# Designing a minibinder against the MGS-like domain of carbamoyl phosphate synthase

The target is the MGS-like domain of the carbamoyl phosphate synthase large chain from Lacticaseibacillus paracasei. The site spans two helices, the loop between them and the start of the chain.

Target sequence: MHLPQFGRALITVKDADKAEATALAKRFREVGYQLVATSGTAKAFEKTGITVSTIEKLDSGQETILEDIANRKIQLVINTMSADKKVSSDGFRIREAAIEHGVPLMTSLDTAGAILKVLELQAFSISPIKS

Starting binder, a helical protein of 79 residues: MEERKRFYLRAFENEFALYEAVARIVGPEDLAENPDEIERIGKEAKSAEDLEEYLREMGKVYAAVLEEAVEEAERRRRR

Backbone model:
């Protein structure tokens, strides 16, 4: 498994986690990641001025995000929503696609925070452009 | 129920592989868990909820280990 230094990060978190996820999202942007998020999470990010692409619900007829995961167009996934009772839910399908294709999946913001510190160590030790 | 347990076990294996890959960058090389322990935990879990809670707690342990490793790496470079 590889942790890419940059790419597209898919972030979808429960309401309770949105504030902490927003702080992390800013830091992911600073290390070079582009953000993709579900509508509720995207709204939280946009309120703070963070640039983010909003994904459509999966049952809207286009499953582009699942194809993006399968084709390595999404380099990491952060999904803190609890495991759904149904295997057909959007959250479960996204997590399963990430696992199936070996895309890094973080189900807690503790994990996401730790991984981000590693990315920052690599980015800032090589290119300290954020003065 | 069994499907949810299998999902959590696969999620945990994915997360552990991520920690191993990152540990090769910053250290430490030896993480707290190994593949045999992961399999044992899956067999011993009584429910998907028990497994979910265990995975959440292990995520905190792994995160703390990596954060300490990053801090030590930074100290070496600032020396």
């Amino acid at each position: 498994m590889h942790l890419p230094q940059f790419g597209r990060a898919l972030i979808t978190v429960k309401d309770a986690d949105k504030a902490e996820a927003t702080a992390l999202a800013k830091r992911f942007r600073e290390v070079g990641y582009q953000l993709v998020a579900t509508s509720g999470t995207a709204k939280a990010f946009e309120k703070t001025g963070i640039t983010v692409s909003t994904i459509e619900k999966l049952d809207s007829g286009q499953e582009t995000i699942l194809e993006d995961i399968a084709n390595r167009k999404i380099q990491l996934v952060i999904n803190t929503m609890s495991a759904d009772k149904k295997v057909s839910s959007d959250g479960f399908r996204i997590r399963e696609a990430a696992i199936e294709h070996g895309v890094p999946l973080m189900t807690s913001l503790d994990t996401a925070g730790a991984i981000l510190k590693v990315l920052e160590l690599q980015a800032f030790s090589i290119s300290p452009i954020k003065s | 129920m069994e499907e949810r347990k299998r999902f959590y076990l696969r999620a945990f294996e994915n997360e552990f592989a991520l920690y191993e890959a990152v540990a090769r960058i910053v250290g430490p090389e030896d993480l707290a868990e190994n593949p045999d322990e992961i399999e044992r935990i899956g067999k011993e879990a009584k429910s998907a909820e028990d497994l979910e809670e265990y995975l959440r707690e292990m995520g905190k342990v792994y995160a703390a280990v990596l954060e300490e490793a990053v801090e030590e790496a930074e100290r070496r470079r600032r020396r």

Every structure and every effect on binding described here is computed, and none has been measured. Each round mutates the parent, meaning the best design so far, and is judged against it. Mutations are always in the binder.

## The middle of helix 1 and the face of helix 3

Round 1: what does L18V, midway along helix 1, do?

Result: The mutant is predicted to bind worse, and the starting design remains the parent. Binder Leu18 nestles among target Met1, Leu3, Pro104, Met106 and Ile115, whereas the valine version cannot be placed reliably on the target. Valine is shorter and branches next to the backbone, so it probably cannot fill this hydrophobic patch.

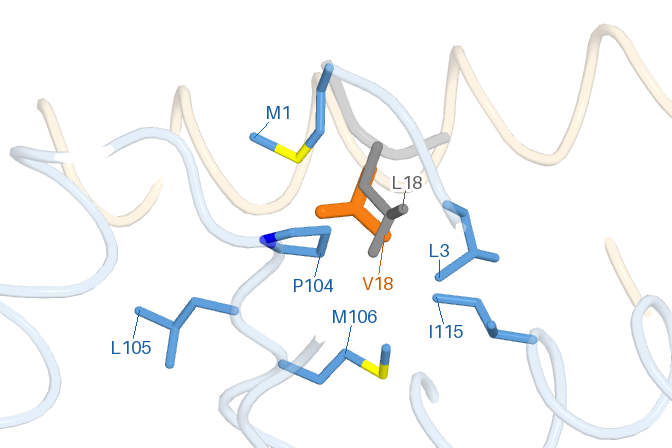
L18V beside target Met1, Leu3, Pro104, Met106 and Ile115, with the old side chain gray, the new one orange and target residues blue. Here and below, any dashes link polar atoms that lie close in one sampled model; the text goes by what most predictions agree on, which may be fewer bonds.

Round 2: how do A63S and V65I, both in helix 3, affect binding?

Result: Computed binding goes up, and both mutations are kept. Binder Ser63 rests against target Asp110 as the alanine did, and position 65 has no lasting target contact either way. A hydroxyl may suit this polar spot, but the contacts do not explain the gain or show which mutation supplies it.

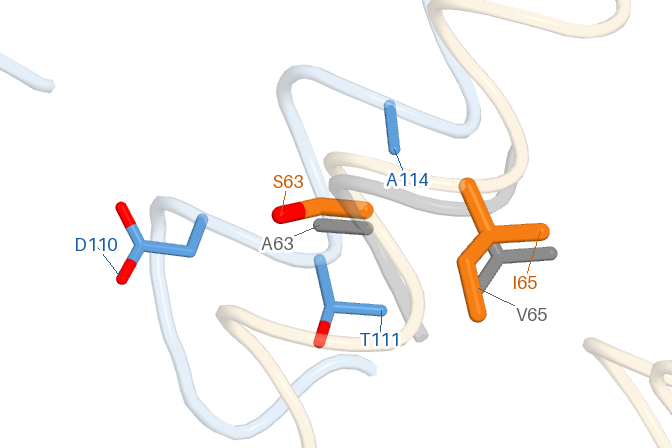
A63S and V65I, shown with target Asp110, Thr111 and Ala114.

## The edges and polar contacts

Round 3: what follows from E3I in helix 1 with K60R and R77H in helix 3?

Result: The combination is predicted to be damaging and is dropped. In the parent, binder Glu3 has no stable contact, Lys60 grazes target Asp110, and Arg77 hydrogen-bonds to target Ser125. The mutant's placement is uncertain. Histidine may be too short to reach Ser125, though any of the mutations could be responsible.

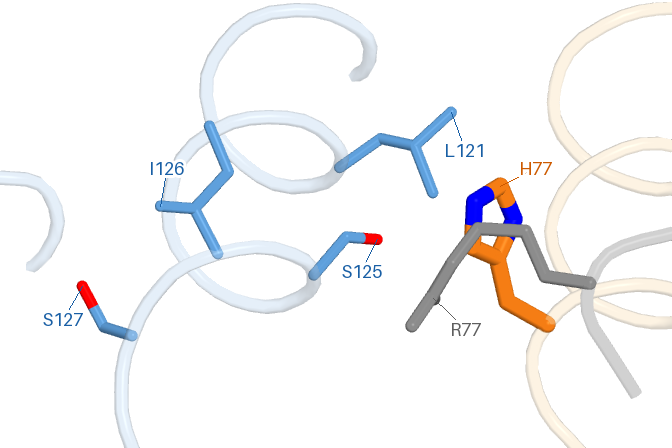
R77H, shown with target Leu121, Ser125, Ile126 and Ser127.

Round 4: what about I25Y, late in helix 1, with E67Q in helix 3?

Result: This pair is predicted to bind far worse, so the parent stands. Binder Ile25 lies against target Val118 and Gln122, while binder Glu67 forms a salt bridge with target Lys117. No dependable complex emerges for the mutant. Tyrosine may crowd the surface, and glutamine lacks the charge for the bridge, but the two effects cannot be separated.

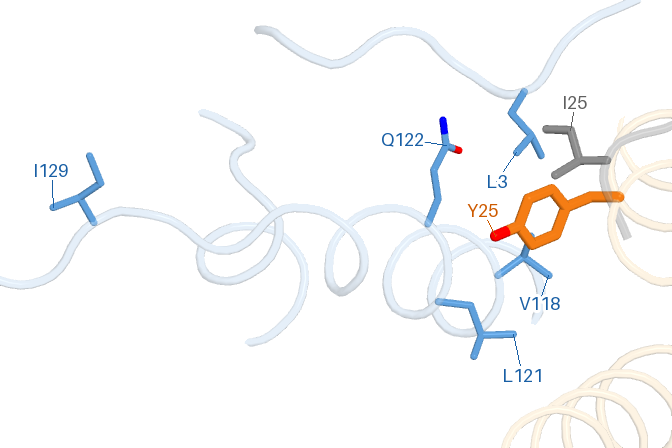
I25Y, shown with target Leu3, Val118, Leu121 and Gln122.

Round 5: how does the binder fare with E3Q in helix 1 plus E49M and E52Y in helix 3?

Result: Computed binding goes down sharply, and the mutations are discarded. None of these binder glutamates has a persistent target contact in the parent, so lost contacts cannot explain why the mutant finds no settled position. Removing their negative charges might disturb the binder's helices or its longer-range attraction to the target.

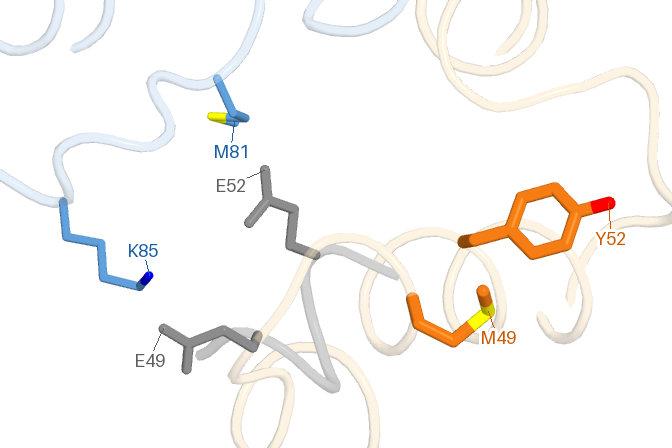
E52Y and E49M near target Met81 and Lys85, with the variant laid onto the earlier design's pose.

Round 6: what happens with E15T and L18I in helix 1 and E67F in helix 3?

Result: The set is predicted to be severely damaging and is not kept. In the parent, binder Glu15 hydrogen-bonds to target Thr107 and Thr111, Leu18 fills the hydrophobic patch, and Glu67 pairs with target Lys117. The mutant has no trustworthy docked arrangement. Threonine has less reach, isoleucine branches early like valine, and phenylalanine cannot form a salt bridge, so each could contribute.

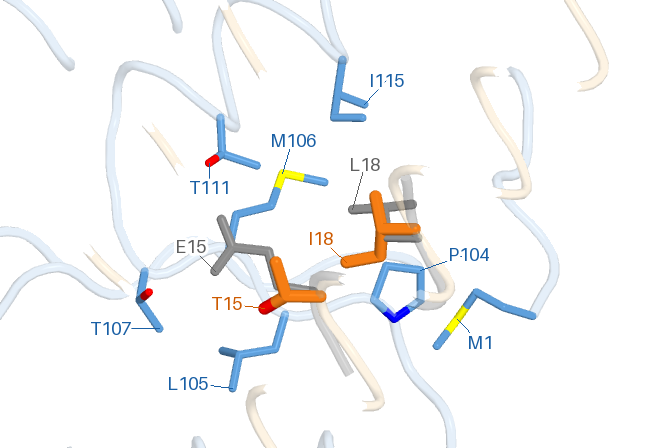
L18I and E15T, shown with target Pro104, Met106, Thr107, Thr111 and Ile115.

## Helix 3 and the start of helix 1

Round 7: what does G59A in helix 3 change?

Result: It is predicted to be advantageous and joins the parent. Binder Gly59 brushes target Asp110 and Thr111, and Ala59 just as lightly brushes Ser108 and Thr111. Elsewhere, binder Arg4 loses contact with target Val87, and binder Asn14 with target Ile99. Since the contacts are no richer, the benefit may come from alanine's stronger preference for a helix.

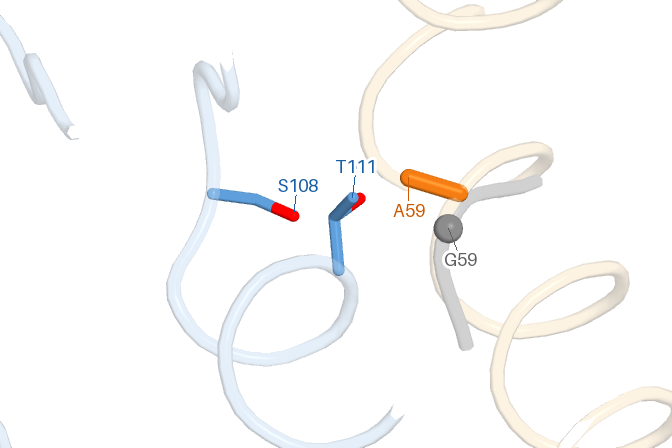
G59A, shown with target Ser108 and Thr111.

Round 8: how does F7H, early in helix 1, turn out?

Result: The design is predicted to bind better and becomes the parent. Binder Phe7 sits against target Phe92, Arg95, Glu96 and Ile99. His7 gives up Ile99 but keeps the others, adding hydrogen bonds to Arg95 and Glu96. Binder Arg10 also gains a salt bridge to Glu96, and binder Tyr8 and Glu52 now meet target Met81. A ring that can hydrogen-bond seems to suit this partly charged surface.

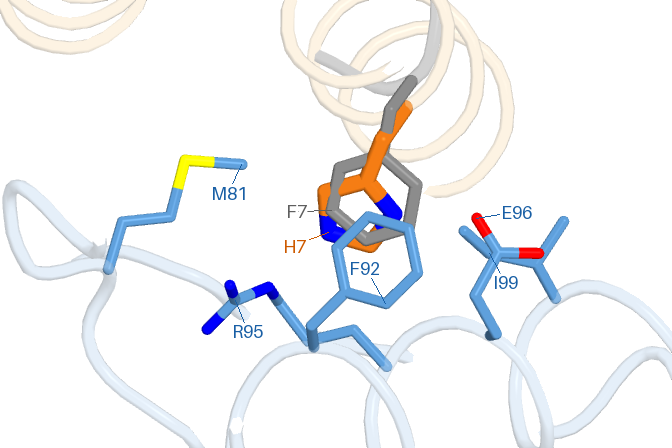
F7H, shown with target Phe92, Arg95, Glu96 and Ile99.

## The binder's tail and the face of helix 1

Round 9: what is the effect of R79Q at the binder's last residue?

Result: It is predicted to be tolerated, with binding about the same, and the parent stays. Neither arginine nor glutamine holds a contact with the target from this tail position, which probably explains why the charge matters little.

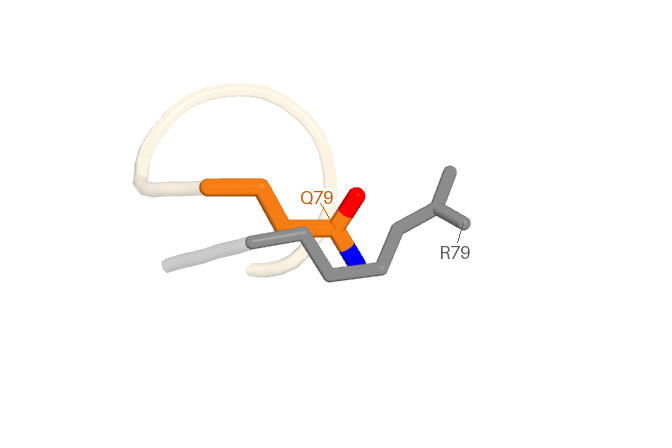
R79Q, with no target residue close enough to be drawn.

Round 10: what if R79Q comes with V22A in helix 1 and A73I in helix 3?

Result: Computed binding goes up, and all three are carried forward. Binder Val22 presses on target Leu3, Ile115 and Val118, whereas Ala22 only skims the last two. At binder position 73, isoleucine turns a glancing contact with target Leu121 into real packing.

Along helix 1, Ala21 gains contact with target His2, Ile25 reaches target Leu3, and Arg24 hydrogen-bonds to the backbone of target Met1. The smaller alanine may let this helix settle differently. R79Q alone made little difference, so the gain probably comes from one or both of the other mutations.

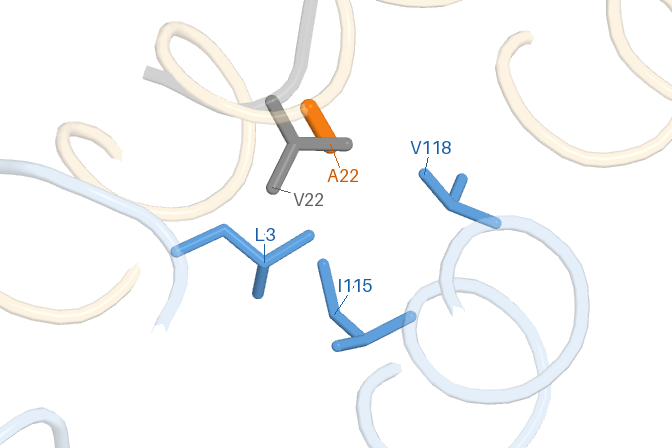
V22A, shown with target Leu3, Ile115 and Val118.

Round 11: what does A17V in helix 1 do?

Result: The mutant is predicted to bind much worse and is set aside. Binder Ala17 lies against target Met1, and with valine there the binder's position becomes uncertain. The space may fit only a methyl group, and valine is also less comfortable in a helix.

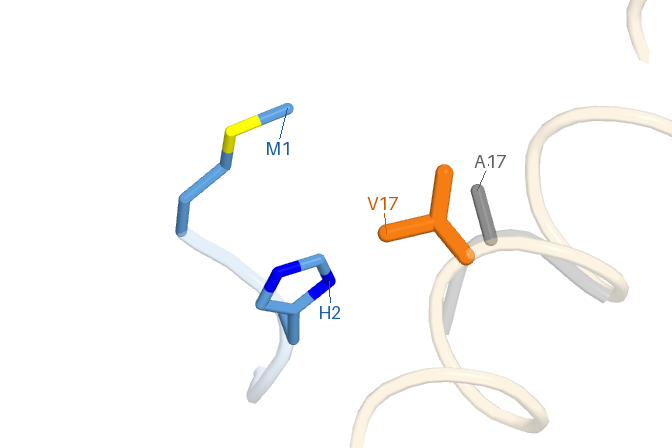
A17V, shown with target Met1 and His2.

Round 12: and A11M, further back along helix 1?

Result: Computed binding is essentially unchanged, so the parent keeps its alanine. Binder Ala11 only just reaches target Ile99, Leu105 and Thr107, while Met11 packs against Arg95, Ile99 and Thr107. Binder Asn14 regains contact with Ile99.

However, binder Asn14 and Glu15 lose their hydrogen bonds to the backbone of target Val103 and Thr107, respectively, and binder Ala21 leaves target His2. The added packing appears to be offset by these losses.

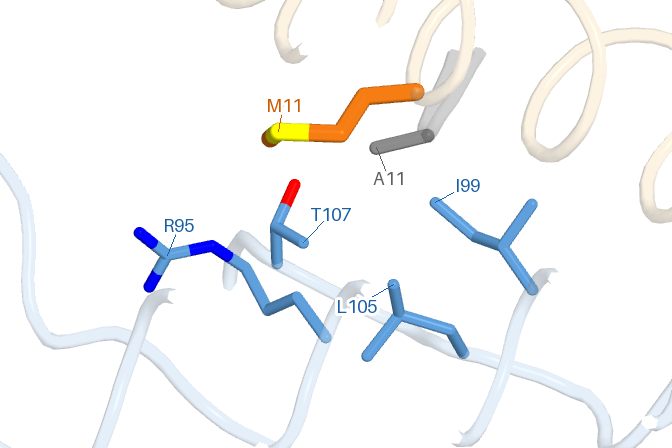
A11M, shown with target Arg95, Ile99, Leu105 and Thr107.

Round 13: how do Y8M and N14V, both in helix 1, fare?

Result: Together they are predicted to be highly damaging, and neither is kept. In the parent, binder Tyr8 lightly touches target Ser82, Asp84 and Arg95, while binder Asn14 hydrogen-bonds to the backbone of target Val103 and Leu105. The mutant yields no credible bound structure. Valine's side chain cannot make those bonds, so N14V is the likelier cause, although it is not tested alone.

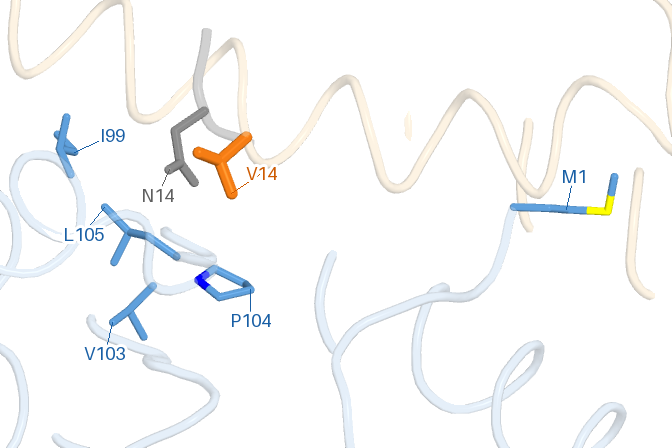
N14V, shown with target Ile99, Val103, Pro104 and Leu105.

## The rim and centre of the interface

Round 14: what comes of Y8L in helix 1, G42A in helix 2 and R56H in helix 3?

Result: This design is predicted to bind better and takes over as the parent. Binder Leu8 drops the tyrosine's faint contacts, and position 42 still has no regular partner on the target. Binder His56 grazes target Thr107 and Ser108, where the arginine had no lasting contact.

Binder Ser63 also gains hydrogen bonds to the backbone of target Asp110 and Thr111. A better-seated helix 3 or a steadier helix 2 could explain the gain, but no single mutation can be credited.

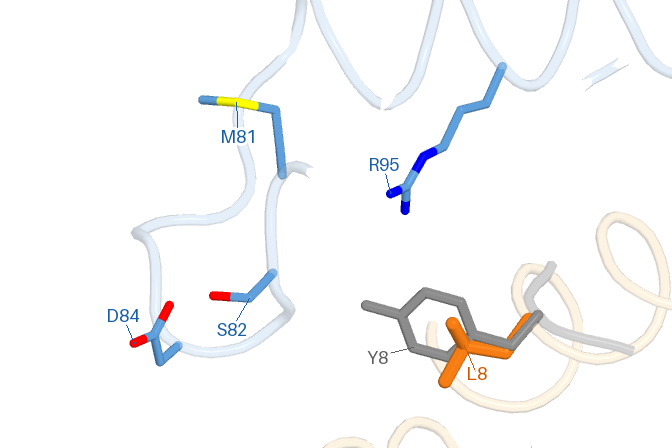
Y8L, shown with target Met81, Ser82, Asp84 and Arg95.

Round 15: what does R78G, at the end of helix 3, do?

Result: The mutation is predicted to be tolerated, bringing no clear change, and is not adopted. Binder position 78 makes no sustained target contact as either residue. Glycine's flexibility presumably costs little so near the end of the chain.

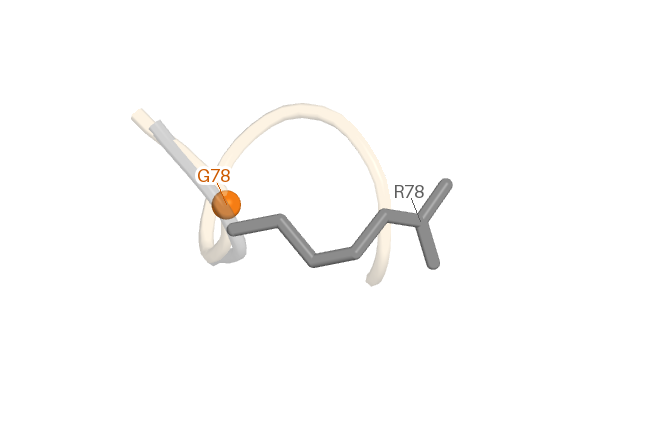
R78G, with no target residue near enough to be drawn.

Round 16: what about L18Y in helix 1 with K60E and S63L in helix 3?

Result: Computed binding goes down steeply, and the parent is retained. Binder Leu18 contacts target Met1, Pro104, Met106 and Ile115. Tyr18 keeps only Pro104 and lies against His2, Leu3 and Pro4 instead, suggesting that the ring does not fit the leucine's place.

Binder Glu60 loses the lysine's contact with target Asp110, plausibly through charge repulsion. Binder Leu63 touches target Asp110 and Thr111 but lacks the serine's hydrogen bonds. Binder Glu52, Glu67 and Val70 also lose packing against target Ser82, Ala114 and Val118, respectively. Each mutation may share in the loss.

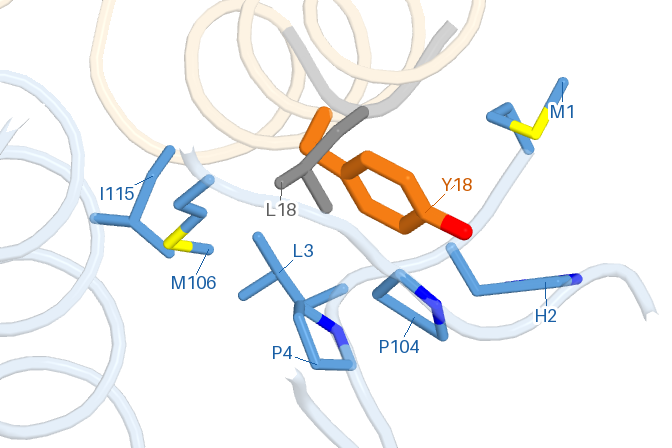
L18Y, shown with target His2, Leu3, Pro4, Pro104, Met106 and Ile115.

Round 17: how does V26L, at the end of helix 1, turn out?

Result: It is predicted to bind far worse, leaving the parent in place. Both valine and leucine at binder position 26 rest on target Val118, and the only contact lost is between binder Glu52 and target Ser82. That hardly explains so large a drop. The longer side chain may strain the packing between the binder's helices.

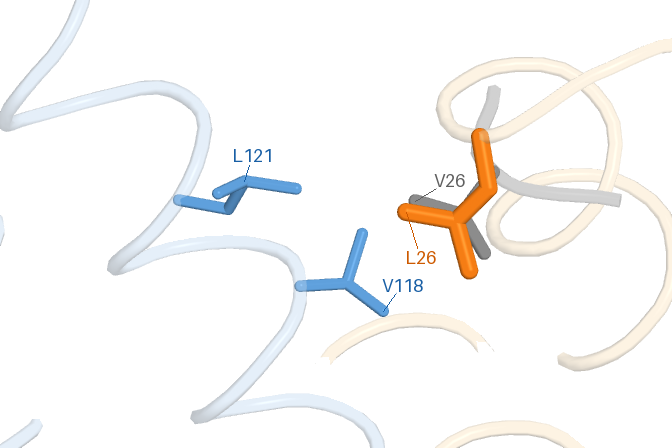
V26L, shown with target Val118 and Leu121.

## What this target wants from a binder

The best design overall comes from round 14 and carries F7H, Y8L, V22A, G42A, R56H, G59A, A63S, V65I, A73I and R79Q. It is predicted to bind far better than the starting design, and its interface is modelled with confidence.

Final sequence: MEERKRHLLRAFENEFALYEAAARIVGPEDLAENPDEIERIAKEAKSAEDLEEYLHEMAKVYSAILEEAVEEIERRRRQ

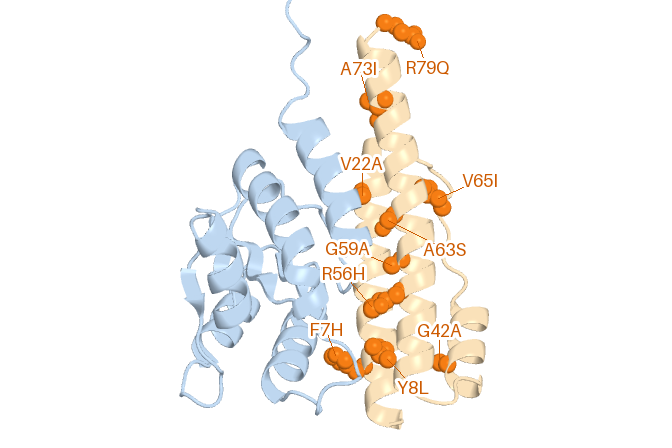
The whole final complex, with the target pale blue, the binder pale orange and side chains that differ from the start as orange spheres.

The predictions favor a closely fitted hydrophobic centre. Binder Leu18 sits among target Met1, Pro104, Met106 and Ile115, flanked by small alanines at binder positions 17 and 22. Binder Ile25, Val26 and Val70 cover target Val118, and binder Ile73 meets target Leu121.

Around that centre, they favor polar side chains with matching partners. Binder His7 and Arg10 engage target Glu96, and binder Asn14 bonds to the backbone of target Val103 and Leu105. Binder Glu15, Tyr19 and Ser63 hydrogen-bond around target Thr111, while binder Glu67 pairs with target Lys117. Of these polar residues, only His7 is tested by a single mutation. Behind them, alanine is preferred to glycine at binder position 59, and the last two residues tolerate the changes tried.

The clearest things to avoid are valine at binder positions 17 or 18 and leucine at 26, each predicted to be damaging alone. Combined mutations also argue, less directly, against removing the polar groups at 14, 15, 63 and 67, putting tyrosine at 18 or 25, or stripping several surface glutamates at once.